# Editing a minibinder against an antitoxin domain protein

The target is a Pseudomonas antitoxin Xre/MbcA/ParS-like toxin-binding domain-containing protein.

Target sequence: MPSAKVPRLTGLKKLEGKPLELLLRGQDTGDDPMLILRCTSEGFELLDVVNMIATSELYQQGEMVKRITGKSVRTVRRLLKEGASVRLDTPQSVIAYQYAAALELAIEVFGRQAKAESWLEQRATYFYGYVPLDLVGHALGFRMVEEYLNQIKYGVYQ

Starting binder: MSRDEFYSNYYSYYNLYEFLQAIMQSPRYNRKFTPEERAEVEERLREVERILRELAEEGEDDDDDD

The two are predicted to dock like this:
């Protein structure tokens, strides 16, 4: 039996369920669109993006790193080993935000990360046979996914 | 820049443009902007449009006998 405090505070699963919180280093954007815009305008550190990806078996695929950064996993690992402080530009940061936000919202809606990841990677009739994860990489597709997940969230809690 | 880098770069800015527009059009967020914040986002949209035009012109130069 884990202690009520120490194992939870060091539990890796708590961090794994919060990809957006990890990417934002604990900043709560809530419903504040200007905070989102300022964070993405400042740009995320490459290390924070890699750490966010590392919370998800689904996202650890080499294409996610390339989709966000335009670089291969090998290149990104080399840059981080060299200790380079690499900051994403605004367009890259928006894409990273979309993936992190979609994953965190899906985890919140489905209750467990494995269920959220399964949903994200399967074709969905609601999206006309598209895979939700493939939609998330586009701003309009991300909005569709976000709106769908929010409908589930608030319909369940009405 | 290479053809692959051009399309990746252009797509990234096009996505940013659509993201900014989606936030401006969202009923949840649009009414929360102050006039100053709305003007800031509109200026960012104009800047992104300029960047997209410049990228499109660079791509034409690379593919043209110009």
């Amino acid at each position: 039996m884990p202690s009520a405090k120490v194992p939870r505070l060091t539990g890796l699963k708590k961090l794994e369920g919060k990809p957006l919180e990890l990417l934002l280093r604990g900043q709560d954007t809530g419903d504040d669109p200007m905070l989102i815009l300022r964070c993405t305008s400042e740009g995320f550190e490459l290390l924070d993006v890699v750490n966010m990806i590392a919370t998800s078996e689904l996202y650890q695929q080499g294409e996610m790193v390339k989709r966000i950064t335009g670089k291969s996993v090998r290149t990104v690992r080399r840059l981080l080993k060299e200790g380079a402080s690499v900051r994403l530009d605004t367009p890259q940061s928006v894409i990273a935000y979309q993936y992190a936000a979609a994953l965190e919202l899906a985890i919140e809606v489905f209750g467990r990360q494995a269920k959220a990841e399964s949903w994200l990677e399967q074709r969905a009739t609601y999206f006309y046979g598209y895979v939700p994860l493939d939609l998330v990489g586009h701003a309009l597709g991300f909005r569709m996914v976000e709106e769908y997940l929010n409908q589930i969230k608030y319909g369940v809690y009405q | 820049m290479s053809r692959d880098e051009f399309y990746s770069n252009y797509y990234s800015y096009y996505n940013l443009y659509e993201f900014l527009q989606a936030i401006m059009q969202s009923p949840r967020y649009n009414r929360k902007f102050t006039p100053e914040e709305r003007a800031e986002v509109e200026e960012r949209l104009r800047e992104v449009e300029r960047i997209l035009r410049e990228l499109a012109e660079e791509g034409e130069d690379d593919d043209d006998d110009d």

All structures and binding outcomes here are computed predictions, not measurements.

## The binder's loop and flanking helices

Round 1. Should the Y29R variant bind worse than the reference, the best design so far and for now the starting binder?

Result: No, it should bind about the same. In the binder's loop, Y29 rests against target D31 and P33. Arginine keeps P33 and adds a hydrogen bond to target Y97 and a salt bridge to E146. Contacts lost in the binder's first helix may offset these gains. The edit is set aside.

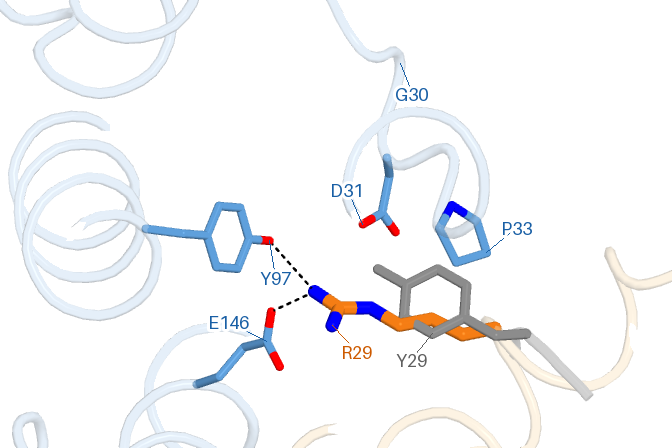
Y29R near target D31, P33, Y97 and E146, with the old side chain gray, the new one orange and target residues blue. In every panel, a dashed line is a polar contact in that particular model; the text goes by what most predictions agree on, which may be fewer bonds.

Round 2. If we swap in Y13E, Q25R and E40P, does the binder hold on any differently?

Result: Yes, its predicted hold weakens. In the first helix, position 13 mostly withdraws from target P91, and position 25 loses a faint contact with R143. Proline removes binder E40's salt bridge to target R38 and may distort the second helix. No single edit can be blamed.

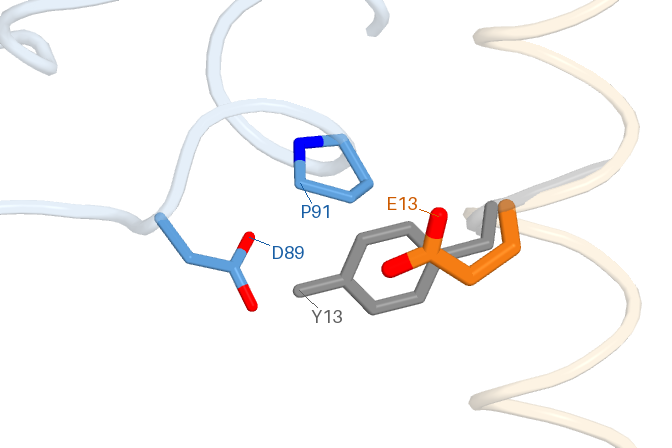
Y13E beside target D89 and P91.

## The middle of the first helix

Round 3. Is L16Q likely to harm binding?

Result: Yes, the predicted harm is large. Binder L16 lies against target T90 and P91, while glutamine keeps only T90. A polar amide probably suits this patch less than leucine's hydrocarbon does.

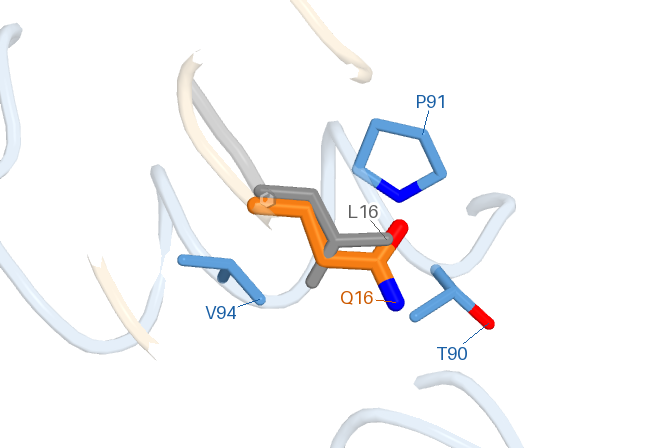
L16Q with target T90, P91 and V94.

Round 4. Does L16K improve binding?

Result: No, predicted binding is far worse. The variant cannot be placed reliably on the target, so its contacts are unknown. Burying a charge where leucine meets target T90 and P91 is plausibly costly.

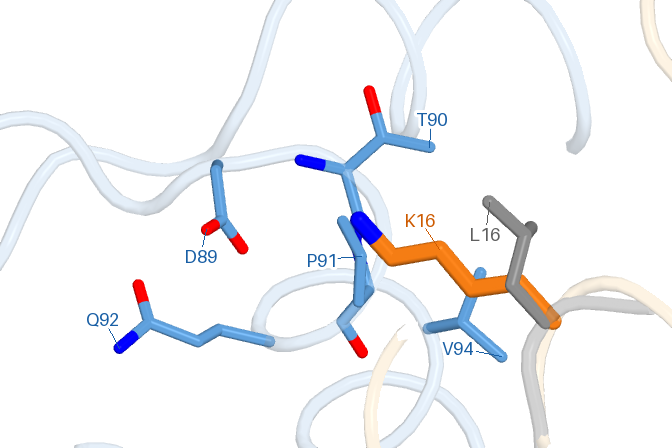
L16K, laid onto the earlier design's pose, near target T90, P91 and V94.

Round 5. Good or bad for binding: N15Y?

Result: Very bad, by prediction. Binder N15 hydrogen-bonds to target Q98 and the backbone of A139. No dependable binding arrangement emerges with tyrosine, whose bulky ring probably cannot reproduce the small amide's bonds.

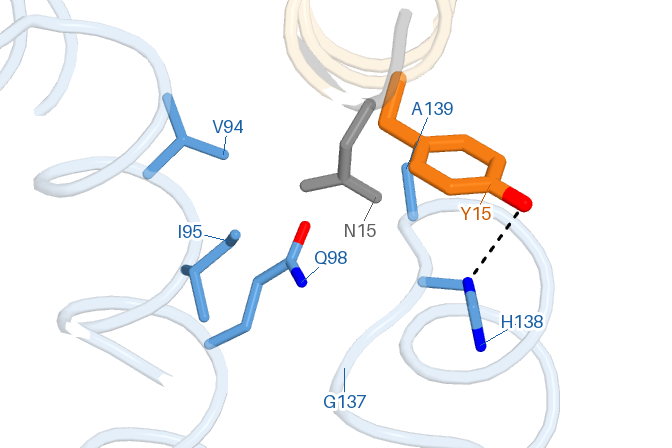
N15Y among target Q98, H138 and A139.

## Around target D31 to L37

Round 6. Does the R28L variant bind more tightly or more loosely than the reference?

Result: Neither; it is expected to bind about as well. Leucine gives up a salt bridge from the binder's loop to target D31, while binder E37 gains one to target R38. The R28 bridge seems dispensable, but the reference stays.

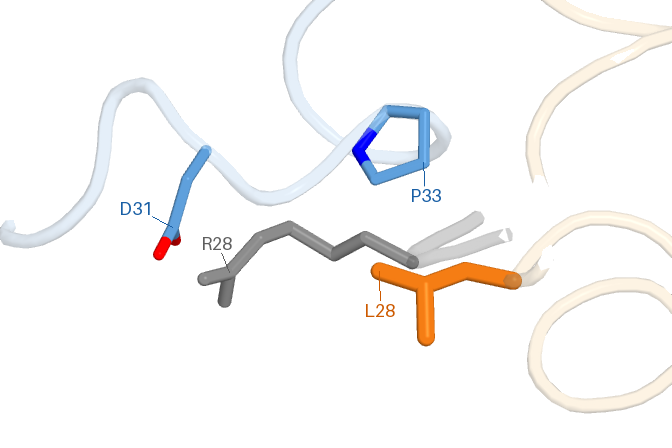
R28L near target D31 and P33, with the old binder laid onto the new pose.

Round 7. Should we expect F19L to bind worse than the reference?

Result: Yes, far worse in the prediction. From the first helix, F19 nestles among target I36, V94, Y97 and Q98. The leucine variant has no trustworthy placement. Although also hydrophobic, leucine probably cannot fill the space the ring occupies.

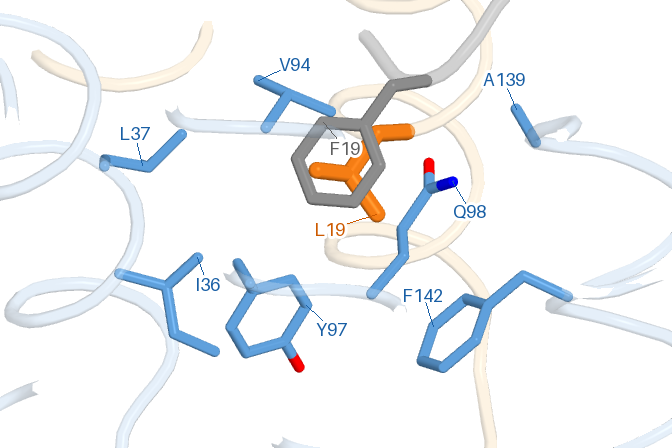
F19L among target I36, V94, Y97 and Q98.

Round 8. Does swapping in E37K change the binder's hold?

Result: Yes, it is predicted to loosen. Both side chains touch target M34 from the second helix, but binder K32 loses its bonds to target D31. A positive charge may also be unwelcome near target R38.

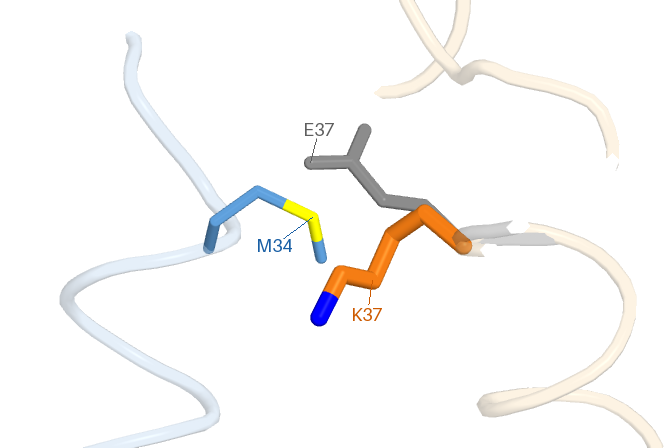
E37K beside target M34.

## Along the first helix

Round 9. Is Y13L likely to be harmful?

Result: No, it is predicted to be neutral, and is not kept. Binder Y13 leans on target P91, which leucine only grazes, suggesting that this ring contributes little.

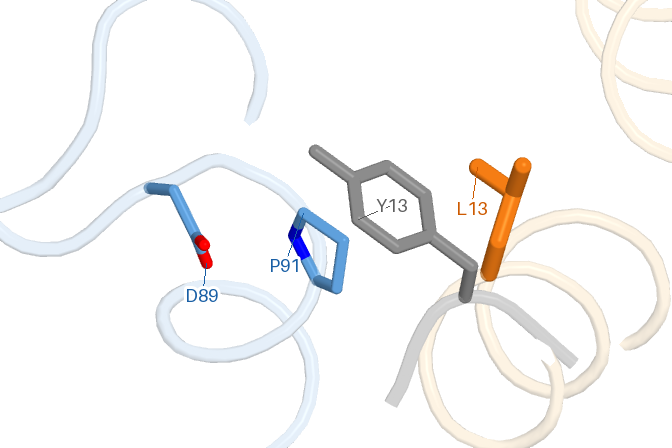
Y13L beside target D89 and P91.

Round 10. Do Y11F, L16I and K32E together improve binding?

Result: No, computed binding is far worse. With no reliable model of the complex, the cause is open. Y11F removes the hydroxyl that can bond to target H138, L16I changes the shape facing T90 and P91, and K32E puts an acid where the loop pairs with target D31.

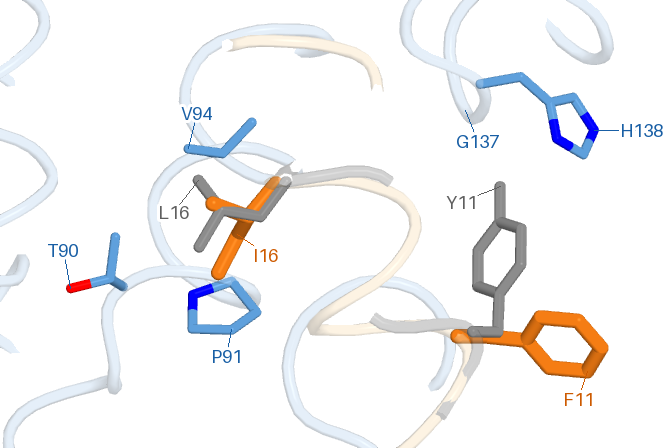
L16I and Y11F, laid onto the earlier design's pose, near target T90, P91 and H138.

Round 11. Is S8F good or bad for binding?

Result: Good, with a large predicted gain. Binder S8 has no lasting contact, whereas phenylalanine reaches target I68, T69, G70, Q92 and I95. The ring probably buries surface that serine leaves uncovered. Nearby, binder Y11 settles against target I95, and binder S12 against target P91. This variant becomes the reference.

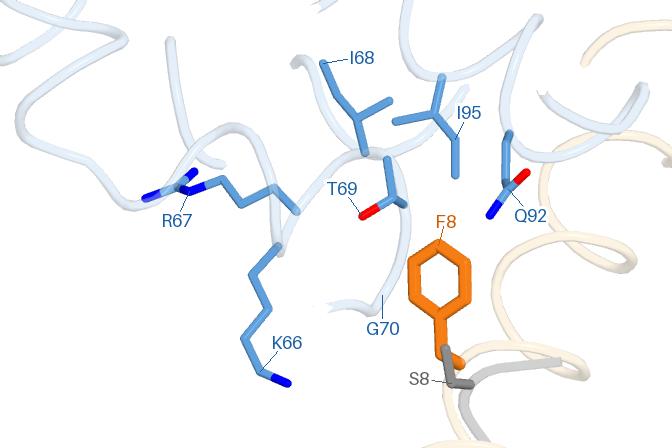
S8F with target I68, T69, G70, Q92 and I95.

Round 12. With F8L, S12D and R28Q, is binding tighter or looser than in the new reference?

Result: Much looser, as modelled. Leucine keeps none of F8's contacts, aspartate only brushes target P91 and I95, and glutamine drops the salt bridge to target D31. Losing the ring probably matters, as may placing a charge beside nonpolar residues.

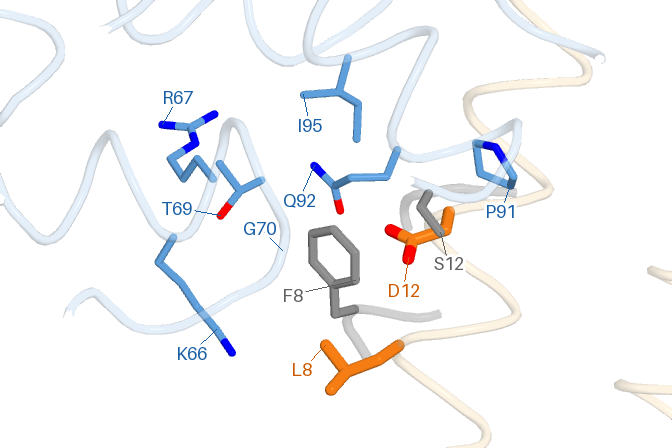
F8L and S12D near target T69, P91, Q92 and I95.

Round 13. Should a variant with F8S, E18V and R44W bind worse than the reference?

Result: Yes, it is predicted to bind worse. Binder V18 adds target A139 to the L140 contact, and binder W44 meets target L37, but serine vacates the patch F8 covers. That loss plausibly outweighs the additions.

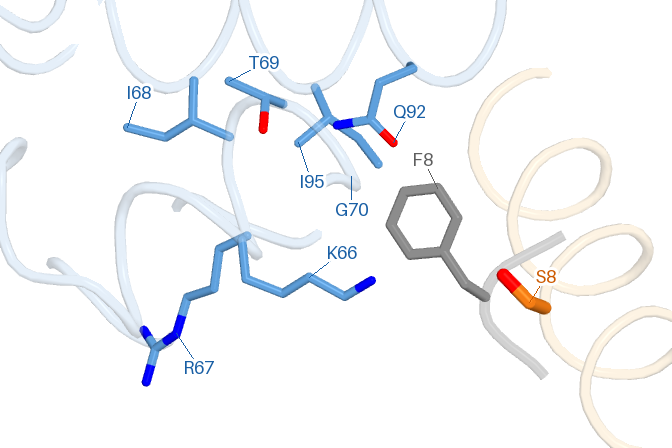
F8S with target I68, T69, G70, Q92 and I95.

Round 14. If we swap in L16V, E18D and I23L, does the hold change?

Result: Yes, the computed hold is weaker. All three positions keep their partners, and binder L23 adds target I36, yet binder F8 slips off target I68, T69 and G70. These conservative edits may shift how the helix sits, though their effects cannot be separated.

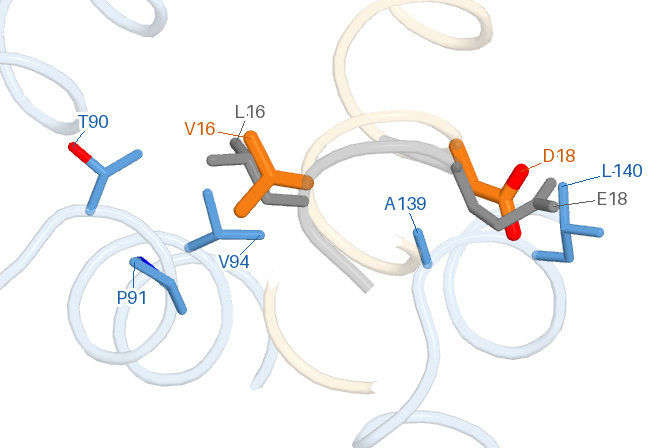
L16V and E18D with target T90, P91 and L140.

Round 15. Is E18K likely to hurt binding?

Result: No, the predicted effect is neutral, and the reference stands. Either side chain lies against target L140, which suggests that the contact uses the carbon stem regardless of charge.

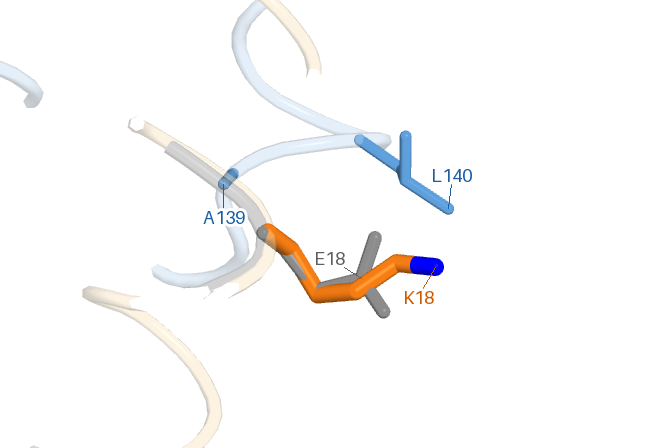
E18K beside target A139 and L140.

Round 16. Does combining F8L, S12T and R28K improve binding?

Result: No, predicted binding falls sharply. Leucine again misses F8's patch, threonine only skims target P91 and I95, and lysine does not keep the bridge to target D31. Position 8 is a likely contributor, but the drop exceeds that of round 13, which also removes the ring, so the other edits may matter too.

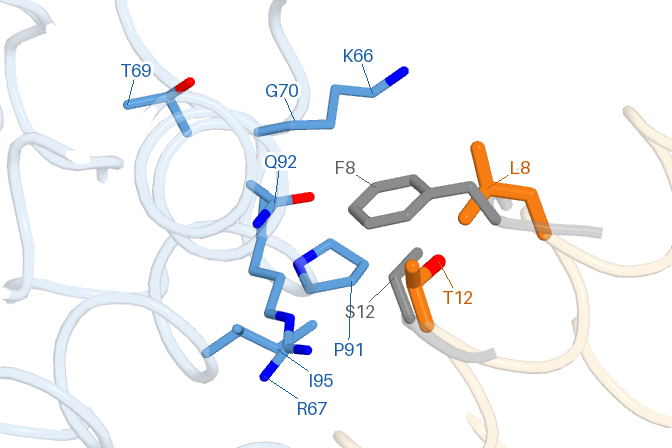
F8L and S12T near target T69, P91, Q92 and I95.

## The second helix and the end of the first

Round 17. Good or bad for binding: E58I?

Result: Neither, by prediction. At this second-helix position, neither glutamate nor isoleucine makes a lasting contact with the target. The edit is not kept.

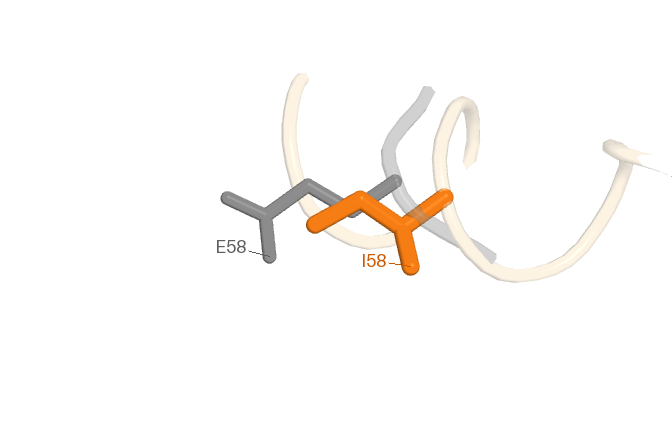
E58I, with no target residue close enough to draw.

Round 18. Do A22I, E37D and R44M make binding tighter or looser?

Result: Tighter than the reference, as predicted, and all three are carried forward. Binder A22 touches only target R143, while isoleucine also covers A139 and L140. Binder D37 keeps target M34 and gains a salt bridge to R38. Position 44 remains marginal, near target S41. Added nonpolar contact and charge pairing could both help, but neither is tested alone.

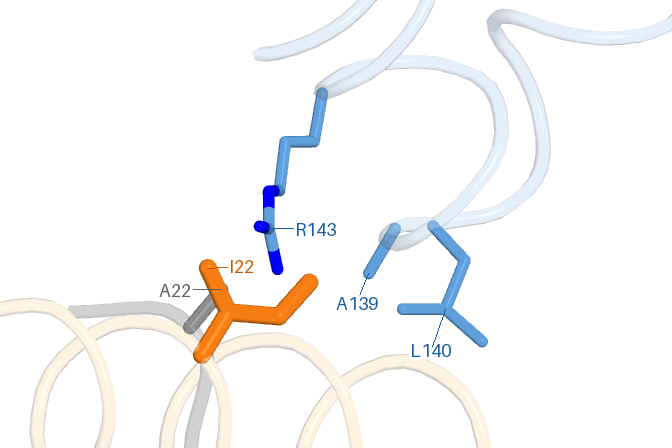
A22I with target A139, L140 and R143.

## The whole interface

The best design carries S8F, A22I, E37D and R44M. It is predicted to bind far better than the start, with a confidently modelled interface.

Final binder: MSRDEFYFNYYSYYNLYEFLQIIMQSPRYNRKFTPEDRAEVEEMLREVERILRELAEEGEDDDDDD

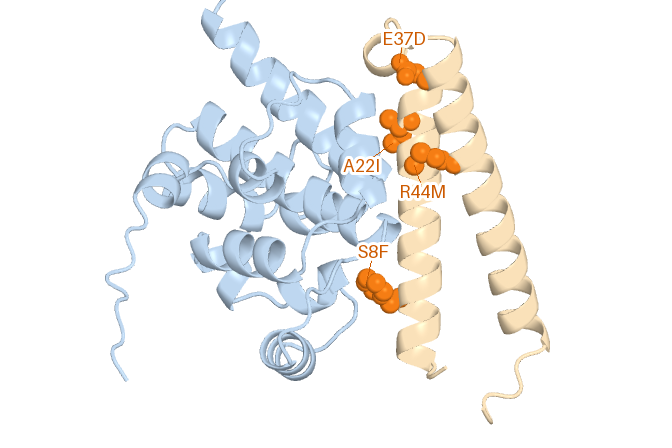
The final complex, with the target pale blue, the binder pale orange and side chains that differ from the start as orange spheres.

What does this target want from a binder? The predictions favor a first helix with a closely fitted, largely nonpolar face. That means phenylalanine at 8 against target I68 to G70, Q92 and I95, leucine at 16 against T90 and P91, and phenylalanine at 19 against V94, Y97 and Q98. Among them, the small amide of binder N15 bonds to target Q98 and the A139 backbone.

More tentatively, they favor a larger hydrophobic side chain at binder position 22, facing target A139 and L140, and acids at binder positions 37 and 40, facing target R38. Binder positions 13, 18, 28, 29 and 58 tolerate the single edits tried.

The predictions argue against shrinking the binder's rings at 8 or 19, putting polar or charged groups at 16, placing a bulky ring at 15, or making 37 positive.